Interviewer: How does a small helical protein grip a surface that mixes oily side chains with charged ones, when burying the first sheds water favorably and burying the second can be costly? Our target is a UPF0033 domain-containing protein from a Bacillota bacterium.

The target sequence is: MEMDFMGEICPVPSIKVRLLLKNLHAGEELKVLVDHSCAVGNIIEGLDKKAYQHVVNEVANGIWEVIIKEL

The starting binder, 93 residues long, is: SSEFRELFDEMKEVIERRFSDEELRREFESYFTTMEDLYEELDEELQEDVVEGMRAFFEYVRSLRDSERALEMLRASLRSMIRFLADVIEENR

Predicted complex (target, then binder):
Amino acid sequence: MEMDFMGEICPVPSIKVRLLLKNLHAGEELKVLVDHSCAVGNIIEGLDKKAYQHVVNEVANGIWEVIIKEL
Amino acid sequence: SSEFRELFDEMKEVIERRFSDEELRREFESYFTTMEDLYEELDEELQEDVVEGMRAFFEYVRSLRDSERALEMLRASLRSMIRFLADVIEENR
């Protein structure tokens, strides 16, 4: 599942990620694209680390990809 | 709910402490009142997600040392939240 959240600012992307994860099945990953650094940190802080693993990639200057998958 | 109201009161205190401007206080009070009205129309599960996301964001804003940057970020984010909540309510009609 891939989502483009470019132009969106905190805390909206984090809330949307929490909603999307409720429908994420085992083996699926959620990939989101953001262009605000506060959104990256906000998403990660709101993530249940007992249930999800994540990877952050800066795919271009000022653009981040956050990949979330069930543990 | 009392949890949203508590968060709301904390945000008001930060604004009052960092910005001694009556027009700014009125502006943000309007945002908070609008957000509370929209929040009350959400289902309980989404209400919990909204509170949690706003709490994390508020801690970030509180940590910003530059008051002008904190103000700009807070204003933009509250407006964006109002738009987001309004859209969610419309979609769920």
């Amino acid at each position: 599942m891939e989502m483009d959240f470019m132009g969106e600012i905190c805390p909206v992307p984090s809330i949307k990620v929490r909603l999307l994860l409720k429908n994420l099945h085992a083996g699926e990953e959620l990939k989101v694209l953001v262009d605000h650094s506060c959104a990256v940190g906000n998403i990660i802080e709101g993530l249940d680390k007992k249930a999800y693993q994540h990877v952050v990639n800066e795919v271009a200057n000022g653009i981040w990809e956050v990949i979330i998958k069930e543990l | 709910s009392s949890e949203f109201r508590e968060l709301f009161d904390e945000m008001k205190e930060v604004i009052e402490r960092r910005f001694s401007d009556e027009e700014l206080r009125r502006e943000f009070e309007s945002y908070f009142t609008t957000m509370e009205d929209l929040y009350e129309e959400l289902d309980e599960e989404l209400q919990e997600d909204v509170v949690e996301g706003m709490r994390a964001f508020f801690e970030y804003v509180r940590s910003l040392r530059d008051s002008e940057r904190a103000l700009e970020m807070l204003r933009a984010s509250l407006r964006s939240m109002i738009r987001f909540l309004a859209d969610v309510i419309e979609e769920n009609r």

Designer: The binder faces the target with its third and fourth helices. Every structure and outcome here is a computed prediction, with no experimental measurement behind it.

Interviewer: Take A56I, in the third helix. The binder's Ala56 only grazes the target's Asn42 and Glu45.

Designer: This substitution is predicted to strengthen binding greatly. Ile56 rests against both residues, and its branched hydrocarbon probably fills space that a methyl group leaves open. The mutant becomes the parent sequence.

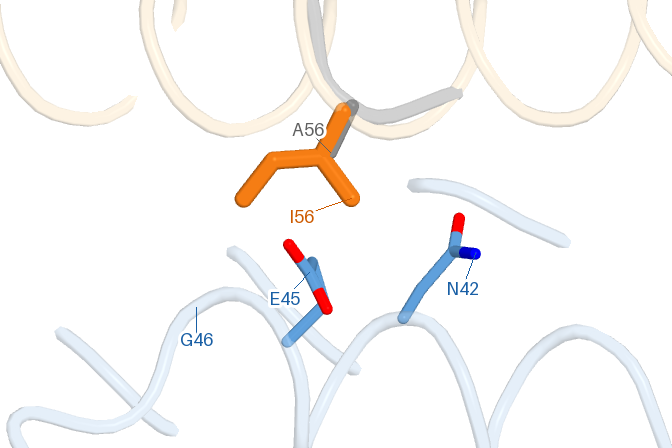
A56I beside the target's Asn42, Glu45 and Gly46, with the old side chain gray, the new one orange and target residues blue. These views use one predicted model apiece and draw its polar contacts as dashes; the description keeps to bonds found in a majority of the models.

Interviewer: The binder has its own Glu45, which lies against the target's Lys22 and forms a salt bridge with it. What does E45D do?

Designer: It ranks about level with the parent sequence, which stays. The shorter aspartate loses the bridge and hardly reaches Lys22, while the binder's Asp49 gains contact with the target's Leu19. That bridge seems dispensable.

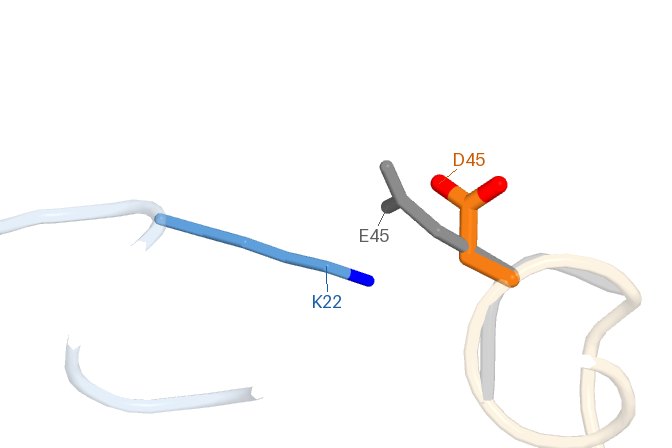
E45D with the target's Lys22.

Interviewer: What about I56Y, replacing the isoleucine that meets the target's Asn42 and Glu45?

Designer: The modelled interface deteriorates, so Ile56 remains. Tyrosine keeps both partners and reaches the target's Gly41 too, while the binder's Asp49 and Glu52 rearrange around the target's Arg18. A broad, flat ring may fit less well despite touching more.

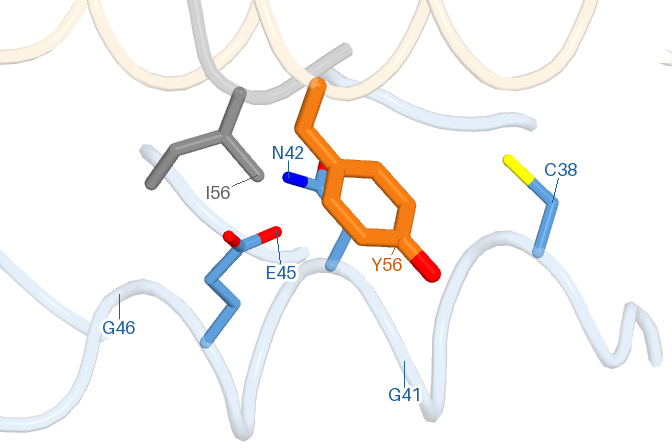
I56Y among the target's Cys38, Gly41, Asn42, Glu45 and Gly46.

Interviewer: The binder's Glu52 leans on the target's Arg18. How does E52T fare?

Designer: Predicted binding is essentially unchanged, and the substitution is not kept. Threonine still touches Arg18, suggesting that this contact needs no negative charge.

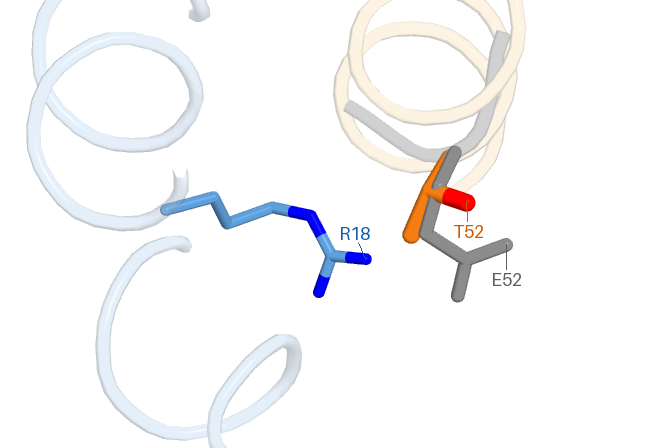
E52T next to the target's Arg18.

Interviewer: A helical turn away, the binder's Asp49 forms salt bridges with the target's Arg18 and Lys22. What happens with D49K?

Designer: It ranks far worse, and no reliable bound arrangement emerges, so there are no new contacts to describe. Presumably lysine replaces attraction with repulsion from those positive side chains. Asp49 stays.

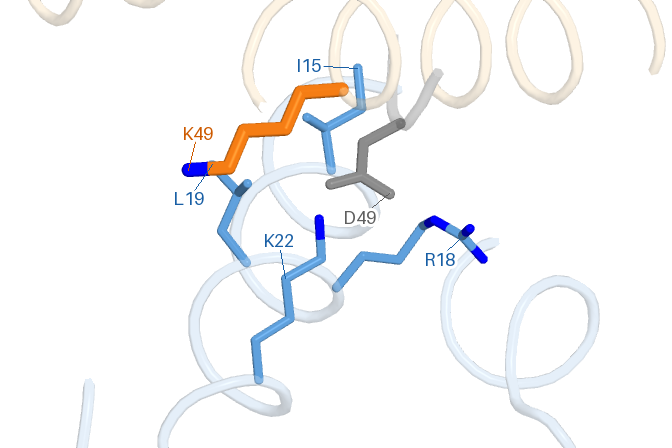
D49K laid onto the parent's pose, with the target's Ile15, Arg18, Leu19 and Lys22.

Interviewer: The binder's Phe57 sits against Cys10 and Pro11 in a target loop. And F57L?

Designer: That is predicted to impair binding severely, and we keep Phe57. Leucine touches the same residues, so the contacts alone don't explain the loss. An aromatic face may suit the proline ring better, as such rings often stack together.

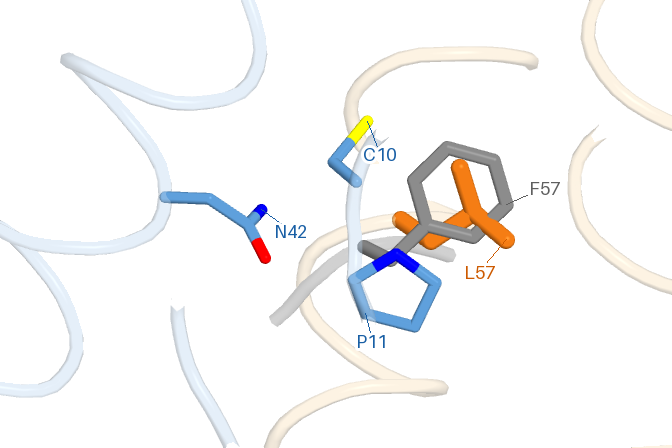
F57L with the target's Cys10, Pro11 and Asn42.

Interviewer: Now G53E. The binder's Gly53, within the third helix, just brushes the target's Pro11, Ser14 and Ile15.

Designer: The modelled interface improves. Glu53 lies along the target's Ser14, Ile15 and Arg18 and forms a salt bridge with that arginine. The binder's Asp49 also settles against Arg18, and its Ala76 against the target's Ile9. Glutamate likely supplies both packing and a complementary charge. This mutant, carrying A56I+G53E, is now the parent sequence.

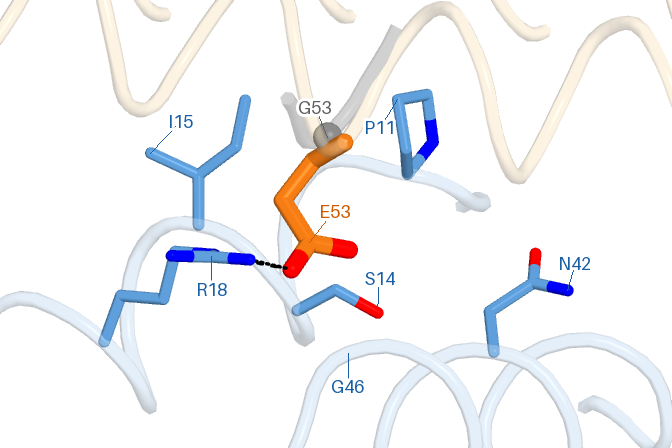
G53E among the target's Pro11, Ser14, Ile15 and Arg18.

Interviewer: What does E53K do to that position, where glutamate touches the target's Ser14 and Ile15 and pairs with Arg18?

Designer: The mutant ranks much lower and is dropped. Lysine contacts the target's Pro11, Ser14 and Ile15 but leaves Arg18, which pairs with the binder's Glu45 instead. Other contacts go, including those from the binder's Leu46 to the target's Leu19 and from its Asp49 to Lys22. A positive charge near Arg18 probably unsettles the whole patch.

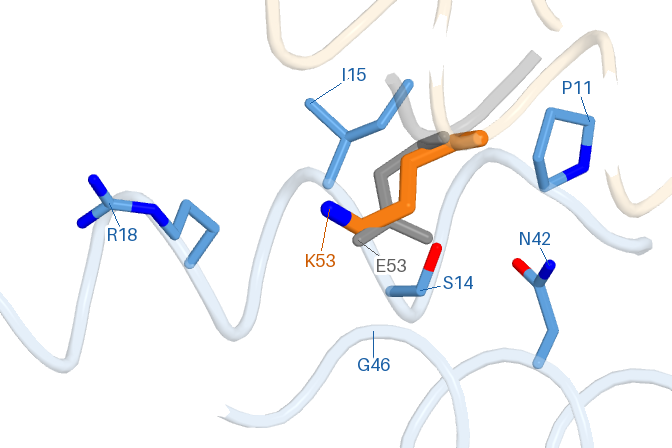
E53K with the target's Pro11, Ser14, Ile15 and Arg18.

Interviewer: Farther along the helix, the binder's Tyr60 rests on the target's Cys38. How about Y60R?

Designer: It is predicted to weaken binding, so Tyr60 stays. Arginine still reaches Cys38, and a hydrogen bond involving the backbone appears between the binder's Glu53 and the target's Asn42, but the binder's Ala76 leaves the target's Ile9. A ring may cover the fairly nonpolar cysteine better than a flexible, charged chain does.

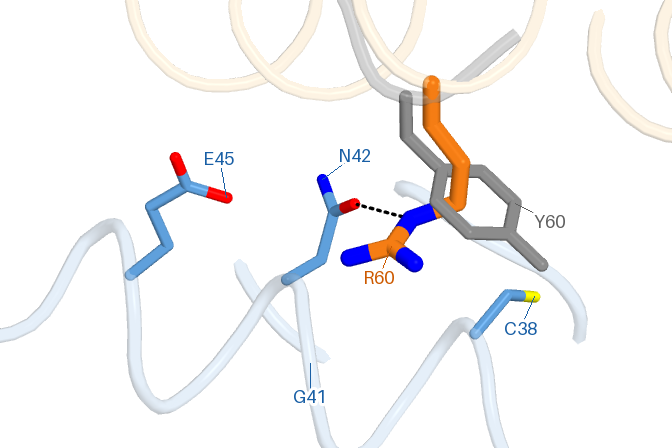
Y60R near the target's Cys38, Gly41, Asn42 and Glu45.

Interviewer: What comes of F57M, at the phenylalanine facing the target's Cys10 and Pro11?

Designer: The modelled interface deteriorates sharply, and the parent sequence stands. Methionine retains both partners, though the binder's Ala76 loses the target's Ile9. As with leucine, being hydrophobic seems insufficient without the ring's shape.

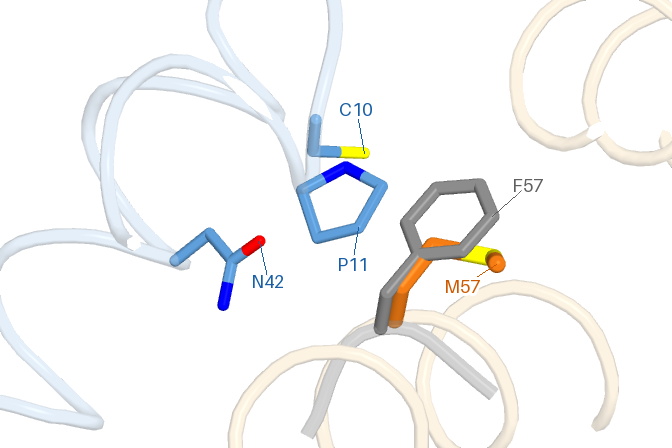
F57M beside the target's Cys10, Pro11 and Asn42.

Interviewer: In the fourth helix, the binder's Phe84 covers the target's Val12, Ile15 and Lys16. What is the result of F84P?

Designer: It ranks far lower, with no dependable placement of the binder, so Phe84 is retained. Proline removes a large hydrophobic surface and lacks the backbone hydrogen a helix needs. Either could be responsible, and this mutant cannot separate them.

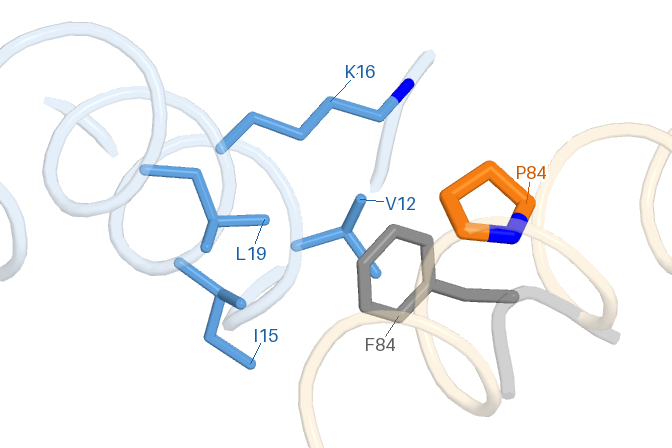
F84P with the target's Val12, Ile15, Lys16 and Leu19.

Interviewer: Consider I56N, again where isoleucine meets the target's Asn42 and Glu45.

Designer: Binding is predicted to weaken drastically, and the complex has no convincing arrangement. Although those target residues are polar, a nonpolar neighbor apparently suits them better, perhaps by resting against their carbon atoms. We keep Ile56.

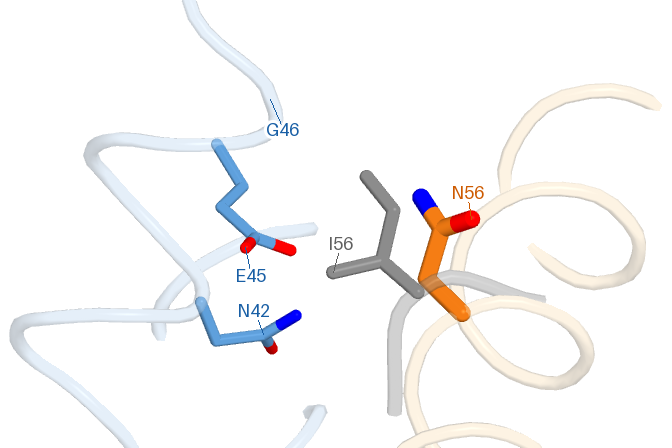
I56N near the target's Asn42, Glu45 and Gly46.

Interviewer: The binder's Arg69, in the fourth helix, has no consistent contact with the target. What does R69A change?

Designer: The ranking hardly moves, and the parent sequence stays. Alanine makes no lasting contact either, so the position probably contributes little to the interface.

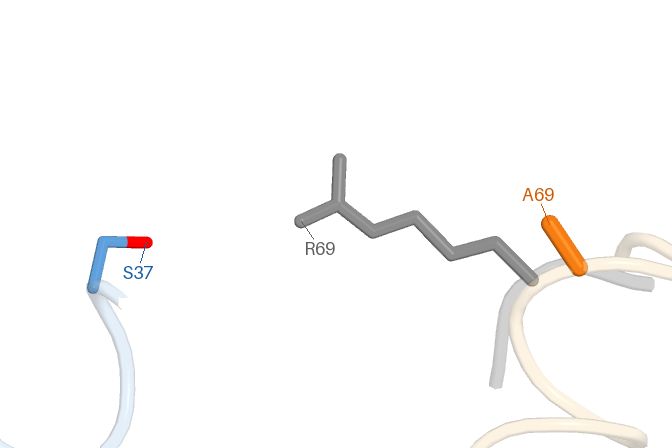
R69A with the target's Ser37.

Interviewer: And E52K, at the binder glutamate that leans on the target's Arg18?

Designer: The mutant ranks about the same and is not adopted. Lysine touches Arg18 despite their like charges, while the binder's Asp49 loses its bridge to Arg18 and its Met54 loses the target's Pro11. The contacts don't explain this tolerance, though it agrees with threonine's result.

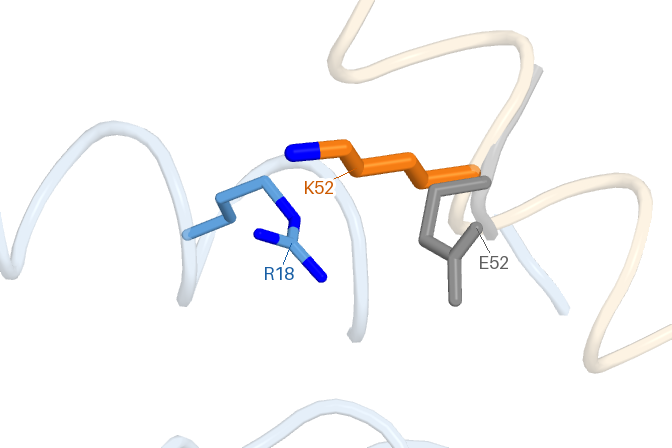
E52K alongside the target's Arg18.

Interviewer: Next door is E53R, replacing the glutamate that contacts the target's Ser14, Ile15 and Arg18.

Designer: This is predicted to impair binding heavily, and no trustworthy bound structure results. Together with lysine's result, it suggests that a positive charge here conflicts with Arg18. Glu53 remains.

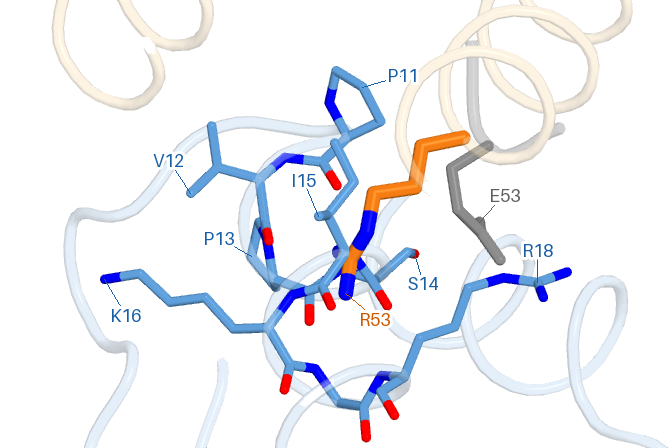
E53R laid onto the parent's pose, with the target's stretch from Pro11 to Arg18.

Interviewer: The binder's Asp87, in the fourth helix, makes no persistent target contact. How does D87E do?

Designer: Predicted binding holds steady, and we keep the parent sequence. Glutamate also finds no regular partner, so lengthening this acid seems to matter little.

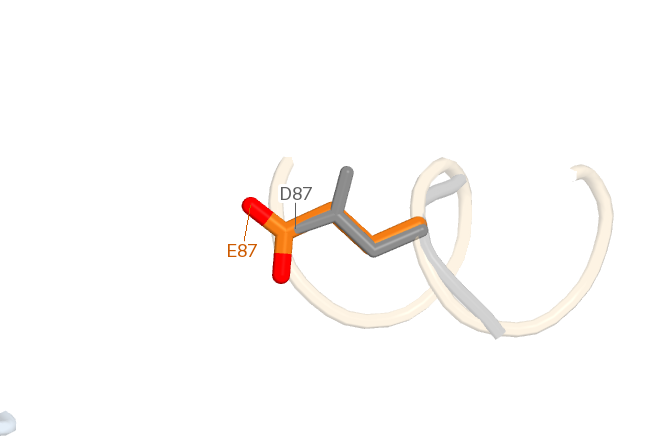
D87E, with no target residue close enough to be drawn.

Interviewer: What about I56H, in place of the isoleucine against the target's Asn42 and Glu45?

Designer: It ranks much worse and is set aside. Histidine touches the target's Glu45 but loses Asn42, and the binder's Ala76 comes away from the target's Ile9. A flat, polar ring is probably a poor match where a branched hydrocarbon fits.

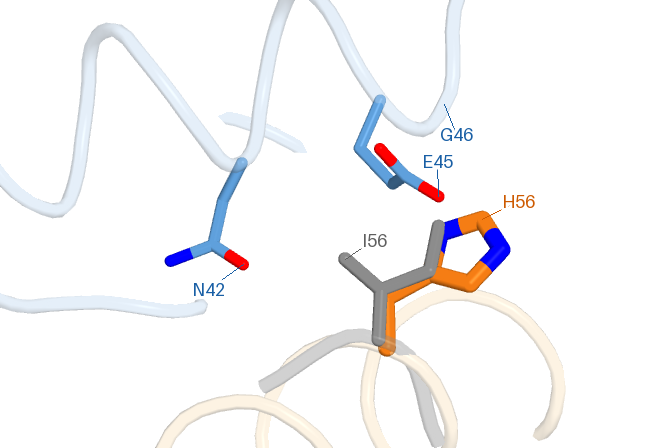
I56H with the target's Asn42, Glu45 and Gly46.

Interviewer: And F57V, at the binder's ring over the target's Cys10 and Pro11?

Designer: The modelled interface deteriorates greatly, so Phe57 stays. Valine still meets both residues, and the binder's Glu53 gains a hydrogen bond to the target's Asn42. However, the binder's Glu52, Ile56 and Tyr60 lose the target's Arg18, Asn42 and Cys38, respectively. The ring may help seat the entire helix.

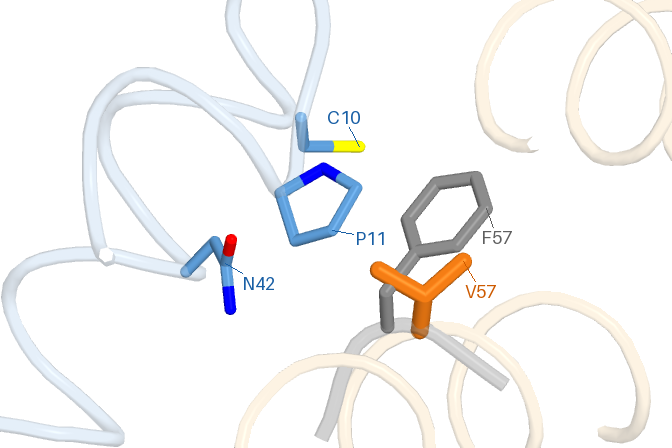
F57V near the target's Cys10, Pro11 and Asn42.

Interviewer: Which design comes out best overall?

Designer: The one carrying A56I+G53E. It ranks far higher than the start, and its interface is predicted with confidence.

Its sequence is: SSEFRELFDEMKEVIERRFSDEELRREFESYFTTMEDLYEELDEELQEDVVEEMRIFFEYVRSLRDSERALEMLRASLRSMIRFLADVIEENR

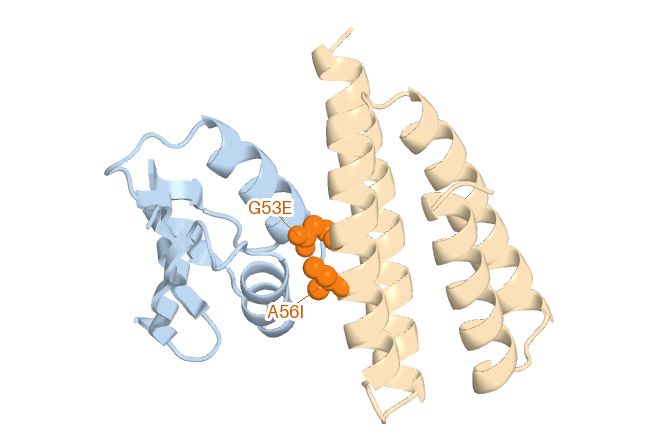
The whole final complex, with the target pale blue, the binder pale orange and the side chains that differ from the start as orange spheres.

Interviewer: So what does this target want from a binder?

Designer: The predictions favor acids at binder positions 49 and 53, with aspartate facing the target's Arg18 and Lys22 and glutamate reaching Arg18. Avoid positive charge at either, although neighboring position 52 tolerates it. At binder position 56, they favor isoleucine against the target's Asn42 and Glu45, over tiny alanine, polar asparagine, or the rings of histidine and tyrosine.

They also favor the binder's aromatic side chains. Phe57 over the target's Cys10 and Pro11 is not replaceable by leucine, methionine or valine, and tyrosine outranks arginine at position 60, beside the target's Cys38. Keep the binder's Phe84 over the target's Val12, Ile15 and Lys16, and avoid proline there, the only alternative examined.

The binder's Met81 also covers the target's Pro11, Val12 and Ile15, and its Ser77 hydrogen-bonds to the backbone of the target's Cys10, but their importance is untested. Binder positions 45, 69 and 87 accept the substitutions tried. The predictions chiefly favor well-shaped hydrophobic side chains across the target's loop and helices, with acids placed to meet its arginine and lysine.